The target is a DUF1801 domain-containing protein from Microbacteriaceae.

Target sequence: MNSTKPSTPDQFFAGLPSGAKVALERLRAVIRTAVPEAEEVLGYGIPTYRLAGKPLVSLGAASKHLSLYVMDTAFADTHAERLAGFDASGGAIRFTPAAPLPADLVQWVVEERVRAVTAA

Starting minibinder sequence: SLEDARAYFIDDLSDAEFEERFLIFLFVYADEIRDRLKATRSPRRRRLYRRALRRSARIARRIPEYTAAERRRITAELLAVLQQ

Predicted complex (target, then binder):
Amino acid sequence: MNSTKPSTPDQFFAGLPSGAKVALERLRAVIRTAVPEAEEVLGYGIPTYRLAGKPLVSLGAASKHLSLYVMDTAFADTHAERLAGFDASGGAIRFTPAAPLPADLVQWVVEERVRAVTAA
Amino acid sequence: SLEDARAYFIDDLSDAEFEERFLIFLFVYADEIRDRLKATRSPRRRRLYRRALRRSARIARRIPEYTAAERRRITAELLAVLQQ
Repeated sequence: MNSTKPSTPDQFFAGLPSGAKVALERLRAVIRTAVPEAEEVLGYGIPTYRLAGKPLVSLGAASKHLSLYVMDTAFADTHAERLAGFDASGGAIRFTPAAPLPADLVQWVVEERVRAVTAA
Repeated sequence: SLEDARAYFIDDLSDAEFEERFLIFLFVYADEIRDRLKATRSPRRRRLYRRALRRSARIARRIPEYTAAERRRITAELLAVLQQ
């Protein structure tokens, strides 16, 4: 948890320790490439990505790890087989700068959320 | 941060914006509780933290069932666990 209170996503990333910053900026890039239309805001003080007014994912930095938060509380249960080997529960997928999430996993998570919010 | 959680739940939020921030708070809270659970050897604190994790998970699944006032009260109750 960052004790400084950023007011923009850019300020959030700028305030991170170097390893956390590099790791979360990589996720930021994957998300923005997968959903260029997504709005990036601060939700509860952390970067949150929204499509058509609905939240997709958020990026968190705790003292000992980083998190990709999926705005679906059943996500880890629903996708237990795909997430096997990752530290995941509820809507949270936890990782560290030393063991980053694979880009294809992050892209898949974001695409699952896009499908959920755009179900037509 | 969790220390400033009340600052994020002000009266000028739309219902949808409040629900979104509250869910994010619950995710952040659960991660902090998990870190504390891993760090403590106290049986009392471990029981307390496991209860907090279960409660936060139940609340997250039921966010639309709570009023804004109830969400603020729940936030204060959950944060009190971190002060023990």

However plausible, all structures and binding effects below are computed predictions rather than measurements.

Round 1 puts serine in place of binder Ala7, and the predicted affinity exceeds that of the starting design. In the binder's N-terminal loop, alanine only grazes target Lys5, whereas serine hydrogen-bonds to it, which likely explains the gain. The variant becomes the parent sequence, on which further changes are made.

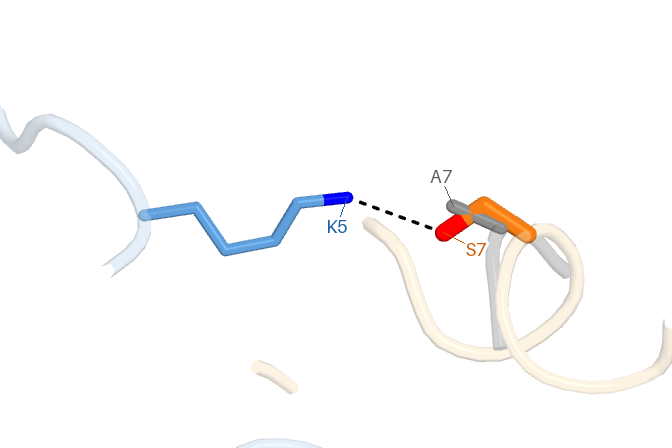
Serine in place of binder Ala7 beside target Lys5, with the old side chain gray, the new one orange and the target blue. Each close-up shows one of several predicted models, with close polar atoms joined by dashes; the text follows the consensus of the predictions, so the two can differ.

Round 2 tests leucine in place of binder Glu20, which presumably makes the binder far inferior to the parent sequence in modelled binding. Both side chains reach from helix 1 to target Pro55, but only glutamate forms a salt bridge with target Arg50. Contacts elsewhere with target Lys5, Gly45 and Val70 also disappear, suggesting that nothing in this sequence compensates for the lost charge pair. The change is dropped.

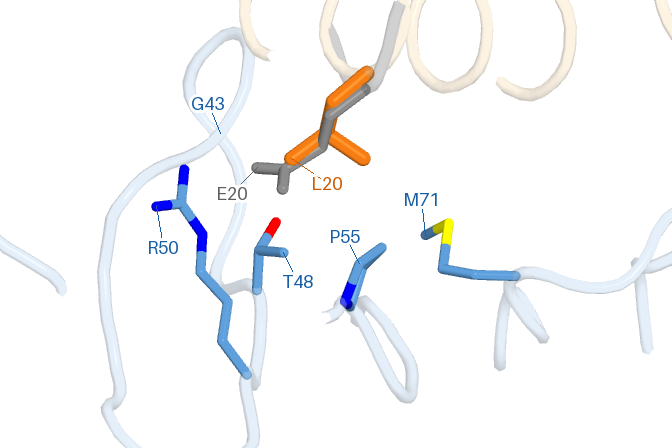
Leucine in place of binder Glu20, with target Arg50 and Pro55.

Round 3 alters the binder's helix 1 with glutamate in place of Leu23, methionine in place of Phe25 and serine in place of Asp31. The interface is predicted to become much weaker. In the parent sequence, Leu23 rests on target Met71 and Phe25 on target Tyr44, while Asp31 bonds to target His65, Ser67, Tyr69 and Arg94. A short, neutral serine may be unable to sustain that polar network, but the variant cannot be placed reliably on the target, and no single change can be blamed. All three are discarded.

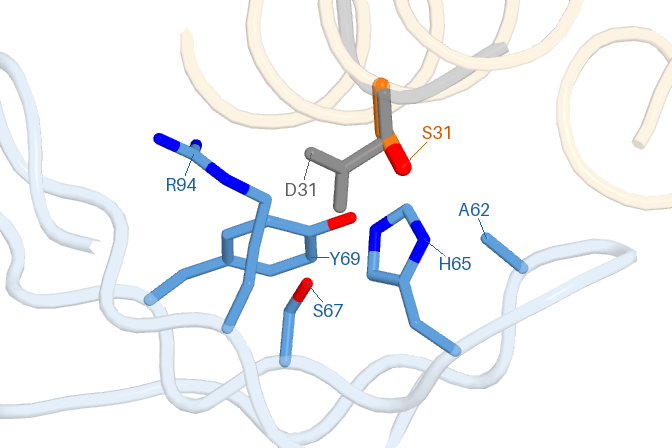
Serine in place of binder Asp31, overlaid on the parent sequence's pose near target His65, Ser67, Tyr69 and Arg94.

Round 4 gives the binder methionine in place of Ser1, asparagine in place of Arg21 and asparagine in place of Ala68. According to the prediction, the combination probably improves binding. Met1 keeps the backbone hydrogen bond to target Tyr44 and adds nonpolar packing against target Tyr44, Gly45 and Ile46. On helix 1, Asn21 lies against the same tyrosine and hydrogen-bonds to its backbone, where arginine made only glancing contact. Asn68, on helix 3, makes no lasting contact, so the other two changes are the likelier contributors. All three enter the parent sequence.

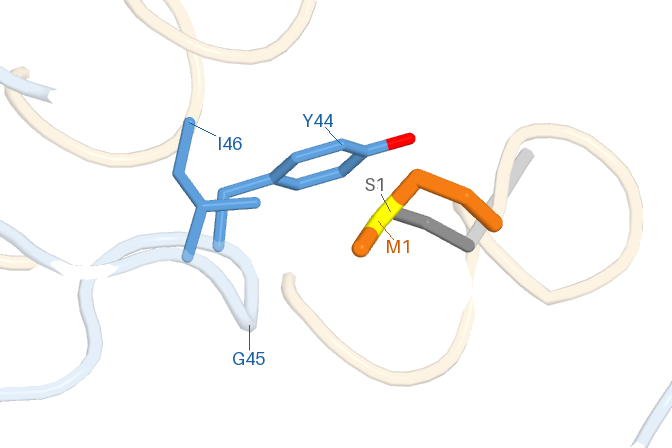
Methionine in place of binder Ser1, with target Tyr44, Gly45 and Ile46.

Round 5 introduces phenylalanine in place of binder Ile24. Against the parent sequence, this variant loses heavily on predicted affinity. Isoleucine, on helix 1, fits among target Gly43, Tyr44, Ile46, Thr48 and Met71. Phenylalanine gives up Ile46 and Thr48, and binder Met1 and Ala5 each lose a contact with target Tyr44. The ring appears too bulky for a site that suits a compact, branched side chain, and Ile24 stays.

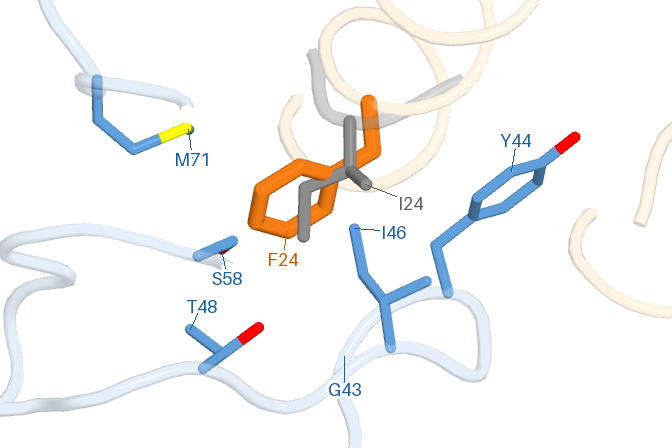
Phenylalanine in place of binder Ile24, among target Gly43, Tyr44, Ile46, Thr48 and Met71.

Round 6 combines leucine in place of Glu20, tyrosine in place of Arg34 and arginine in place of Pro43, all on the binder. As modelled, the variant may well bind the target more avidly. Leu20 again forfeits the salt bridge to target Arg50, and now touches target Gly43. On helix 1, Arg34 paired with target Asp87 but sat near the positive target Arg94, whereas neutral Tyr34 packs against target Ser89 and Arg94. Binder position 43, on helix 2, has no steady contact before or after. Since leucine alone fared badly, relief of charge repulsion at position 34 is a plausible explanation, though it is not tested separately. All three changes are carried forward.

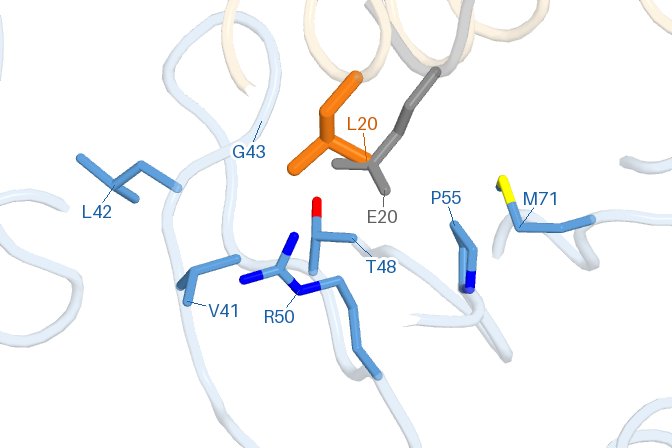
Leucine in place of binder Glu20, with target Gly43, Arg50 and Pro55.

Round 7 puts arginine in place of binder Ala57, conferring a predicted affinity about equal to that of the parent sequence. Either residue touches target Thr73 from helix 2. Binder Arg61 gains some packing on that threonine, but the new charge finds no partner on the target, which may be why little is gained. Ala57 is retained.

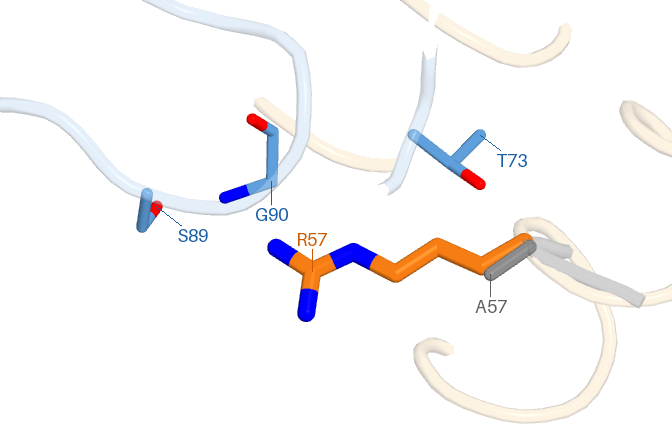
Arginine in place of binder Ala57, near target Thr73, Ser89 and Gly90.

Round 8 gives the binder valine in place of Phe25, tryptophan in place of Phe27 and leucine in place of Arg61. In computed binding, these presumably leave it far inferior to the parent sequence. Val25 no longer reaches target Tyr44, Leu61 on helix 2 loses the hydrogen bond to target Thr73, and binder Met1 also lets go of Tyr44. Trp27, on helix 1, keeps most of phenylalanine's contacts, so the lost contacts point toward the other two changes without proving the case. None is kept.

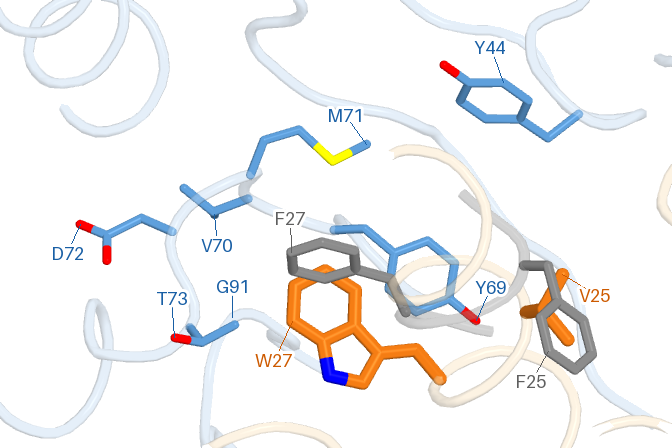
Tryptophan in place of binder Phe27 and valine in place of binder Phe25, with target Tyr44, Tyr69, Met71 and Thr73.

Round 9 tries aspartate in place of binder Ser7, valine in place of Tyr8 and, again, tryptophan in place of Phe27. The interface is expected to become weaker. Despite its opposite charge, Asp7 does not engage target Lys5 as serine did. Val8 retains target Tyr44 but loses target Lys5 and Gly45. Trp27 adds hydrogen bonds to the backbone of target Val70 and Gly91, apparently too little to offset the looser loop, although its bulk could carry a cost as well. The parent sequence stands.

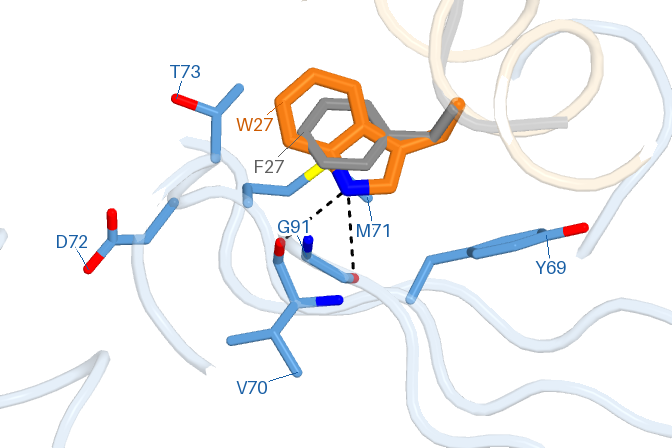
Tryptophan in place of binder Phe27, with target Val70, Met71 and Gly91.

Round 10 tests glycine in place of binder Phe27, which probably impairs binding as modelled. The phenyl ring covers target Tyr69 through Thr73 and Gly91, while glycine merely brushes Tyr69. Binder Ala57 and Arg61 also lose hold of target Thr73, suggesting that the ring both fills this patch and helps seat helix 2. Phe27 stays.

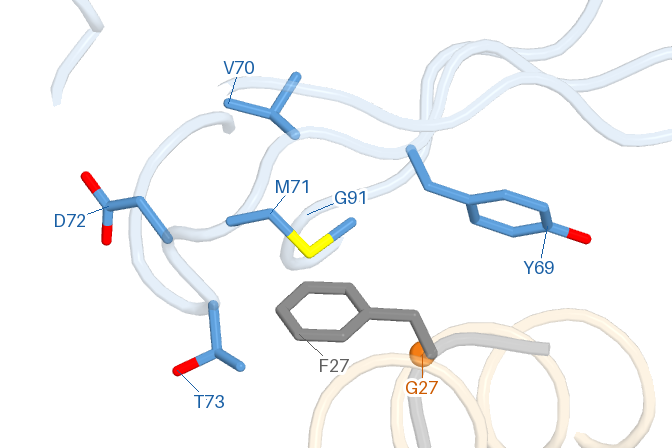
Glycine in place of binder Phe27, opposite target Tyr69 through Thr73 and Gly91.

Round 11 introduces tyrosine in place of binder Phe27, and the variant roughly ties with the parent sequence on predicted affinity. The ring preserves nearly all the packing, and contact with target Asp72 becomes a hydrogen bond to its backbone. That bond may only repay the cost of stripping water from the hydroxyl. The change is not adopted.

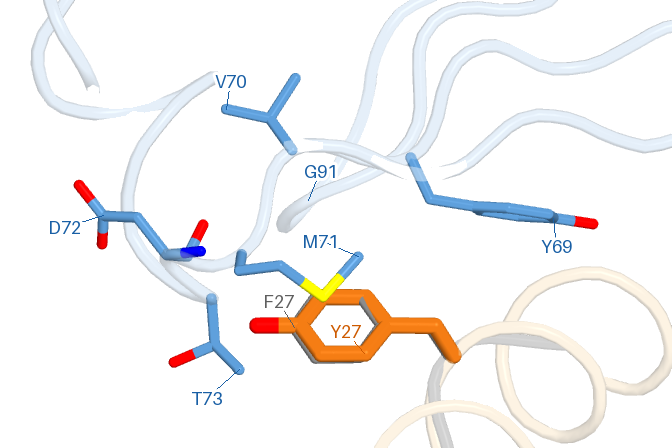
Tyrosine in place of binder Phe27, with target Tyr69, Met71 and Asp72.

Round 12 gives the binder leucine in place of Phe9, proline in place of Leu23 and glutamate in place of Asp31. By prediction, it may well bind the target far less avidly. Leu9, in the loop, packs more fully on target Tyr44, but Pro23 abandons target Pro55 and Met71. Glu31 keeps the bonds to target Ser67 and Arg94 while losing the one to target Tyr69. Proline lacks the amide hydrogen that a helix relies on and may distort helix 1, though its effect is not isolated. The set is discarded.

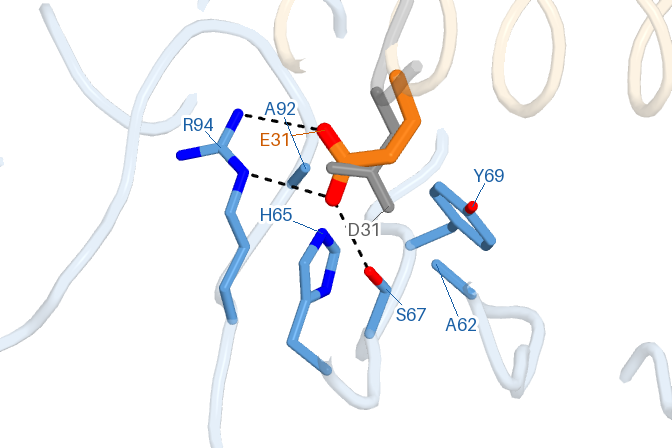
Glutamate in place of binder Asp31, with target His65, Ser67, Tyr69 and Arg94.

Round 13 puts isoleucine in place of binder Leu2, and the computed affinity about equals that of the parent sequence. Both isomers only skim target Tyr44 from the loop, so their branching seems to matter little. Leu2 remains.

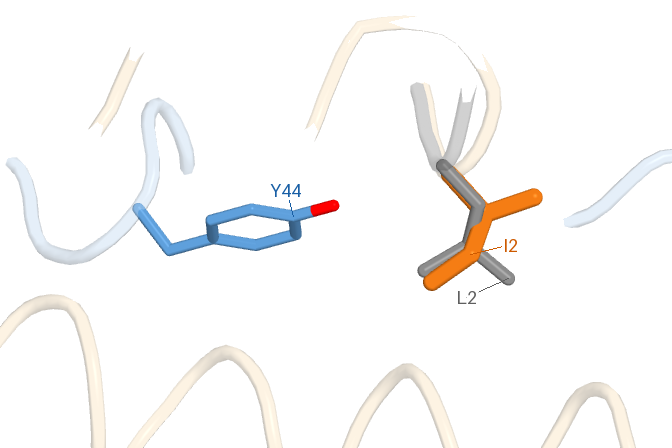
Isoleucine in place of binder Leu2, near target Tyr44.

Round 14 combines tryptophan in place of binder Ala5, arginine in place of Leu20 and alanine in place of Lys38. In predicted binding, the result is presumably far inferior to the parent sequence. Trp5, in the loop, touches target Tyr44 as alanine did. Arg20 gives up target Gly43 and brings a positive charge close to target Arg50, while Ala38 removes a salt bridge between helix 1 and target Asp87. Both electrostatic changes could contribute, and the variant is set aside.

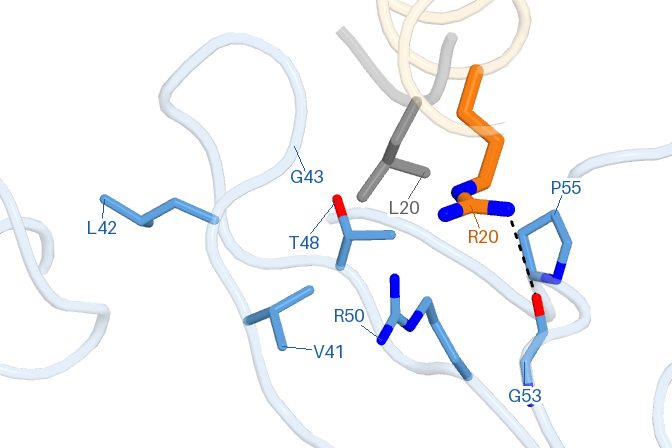
Arginine in place of binder Leu20, with target Gly43, Arg50 and Pro55.

Round 15 tries tryptophan in place of binder Ser7, leucine in place of Asn21 and isoleucine in place of Asp31. Under these changes, the modelled interface becomes much weaker. The nonpolar replacements remove side chains that bonded to target Lys5, to the target Tyr44 backbone, and to target Ser67, Tyr69 and Arg94, respectively. Losing those bonds is a likely cause, but no dependable bound arrangement emerges, so the new contacts are unknown. The parent sequence is unchanged.

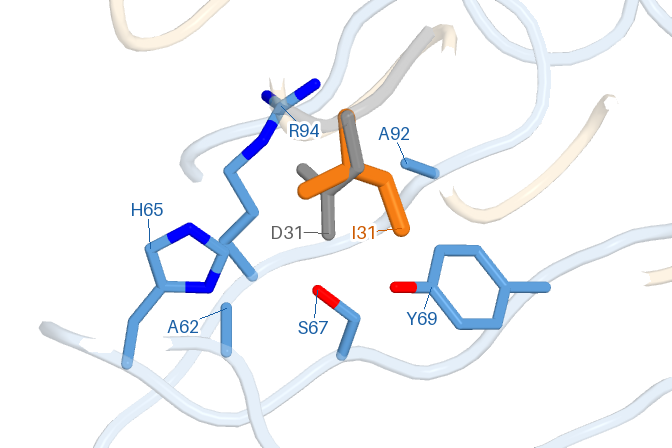
Isoleucine in place of binder Asp31, overlaid on the parent sequence's pose near target Ser67, Tyr69 and Arg94.

Round 16 gives the binder valine in place of Ile59, leucine in place of Arg72 and isoleucine in place of Thr75. This probably makes no appreciable difference to predicted binding. These positions on helices 2 and 3 have no persistent target contact in either form, and added packing of binder Phe9 on target Tyr44 brings no evident benefit. The changes are not kept.

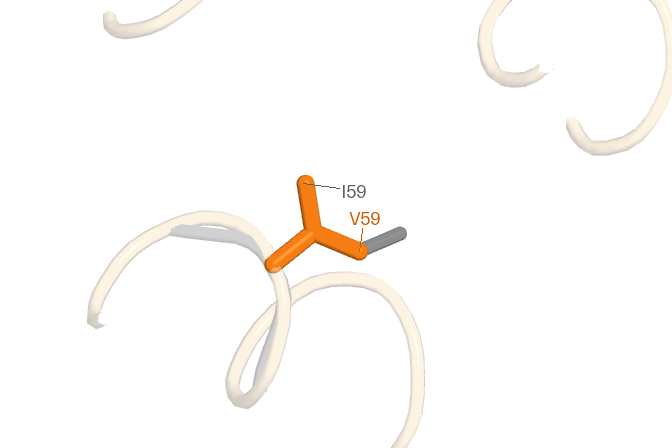
Valine in place of binder Ile59, with no target residue near enough to draw.

The best design is the parent sequence established in round 6, which is predicted to bind far better than the start, with a confidently modelled interface. It differs from the start by Met1, Ser7, Leu20, Asn21, Tyr34, Arg43 and Asn68.

Final binder sequence: MLEDARSYFIDDLSDAEFELNFLIFLFVYADEIYDRLKATRSRRRRRLYRRALRRSARIARRIPEYTNAERRRITAELLAVLQQ

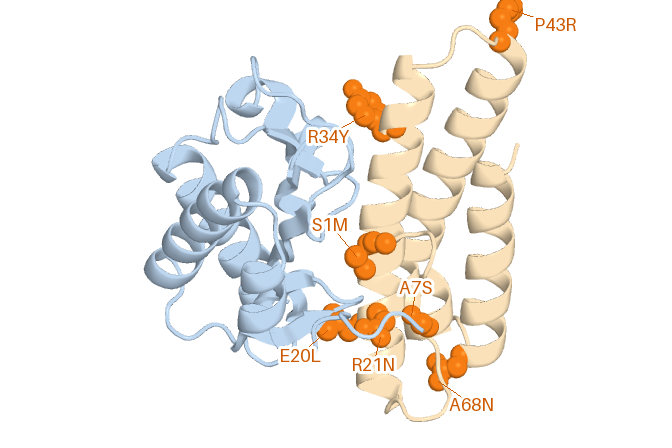
The final complex, with the target pale blue, the binder pale orange and side chains that differ from the start as orange spheres.

The predictions favor a binder that surrounds target Tyr44 with its N-terminal loop and helix 1, using packing from Met1, Ala5, Tyr8, Phe25 and Val28 and a hydrogen bond from Asn21. They favor a compact, branched side chain at binder position 24, leucine at 23, and an aromatic ring at 27, where phenylalanine and tyrosine serve about equally. The preferred polar contacts are serine at 7 for target Lys5, aspartate at 31 for target Ser67, Tyr69 and Arg94, lysine at 38 for target Asp87 and arginine at 61 for target Thr73, with neutral tyrosine at 34 beside target Arg94. Of these positions, only 7, 24 and 27 are tested singly, so the rest are inferred from contacts and combined changes.

The predictions disfavor phenylalanine at binder position 24, loss of the ring at 27, and leucine in place of Glu20 without accompanying changes. With less certainty, they also argue against positive charge near target Arg50 or Arg94, proline within helix 1, and replacement of the hydrogen-bonding residues with nonpolar ones.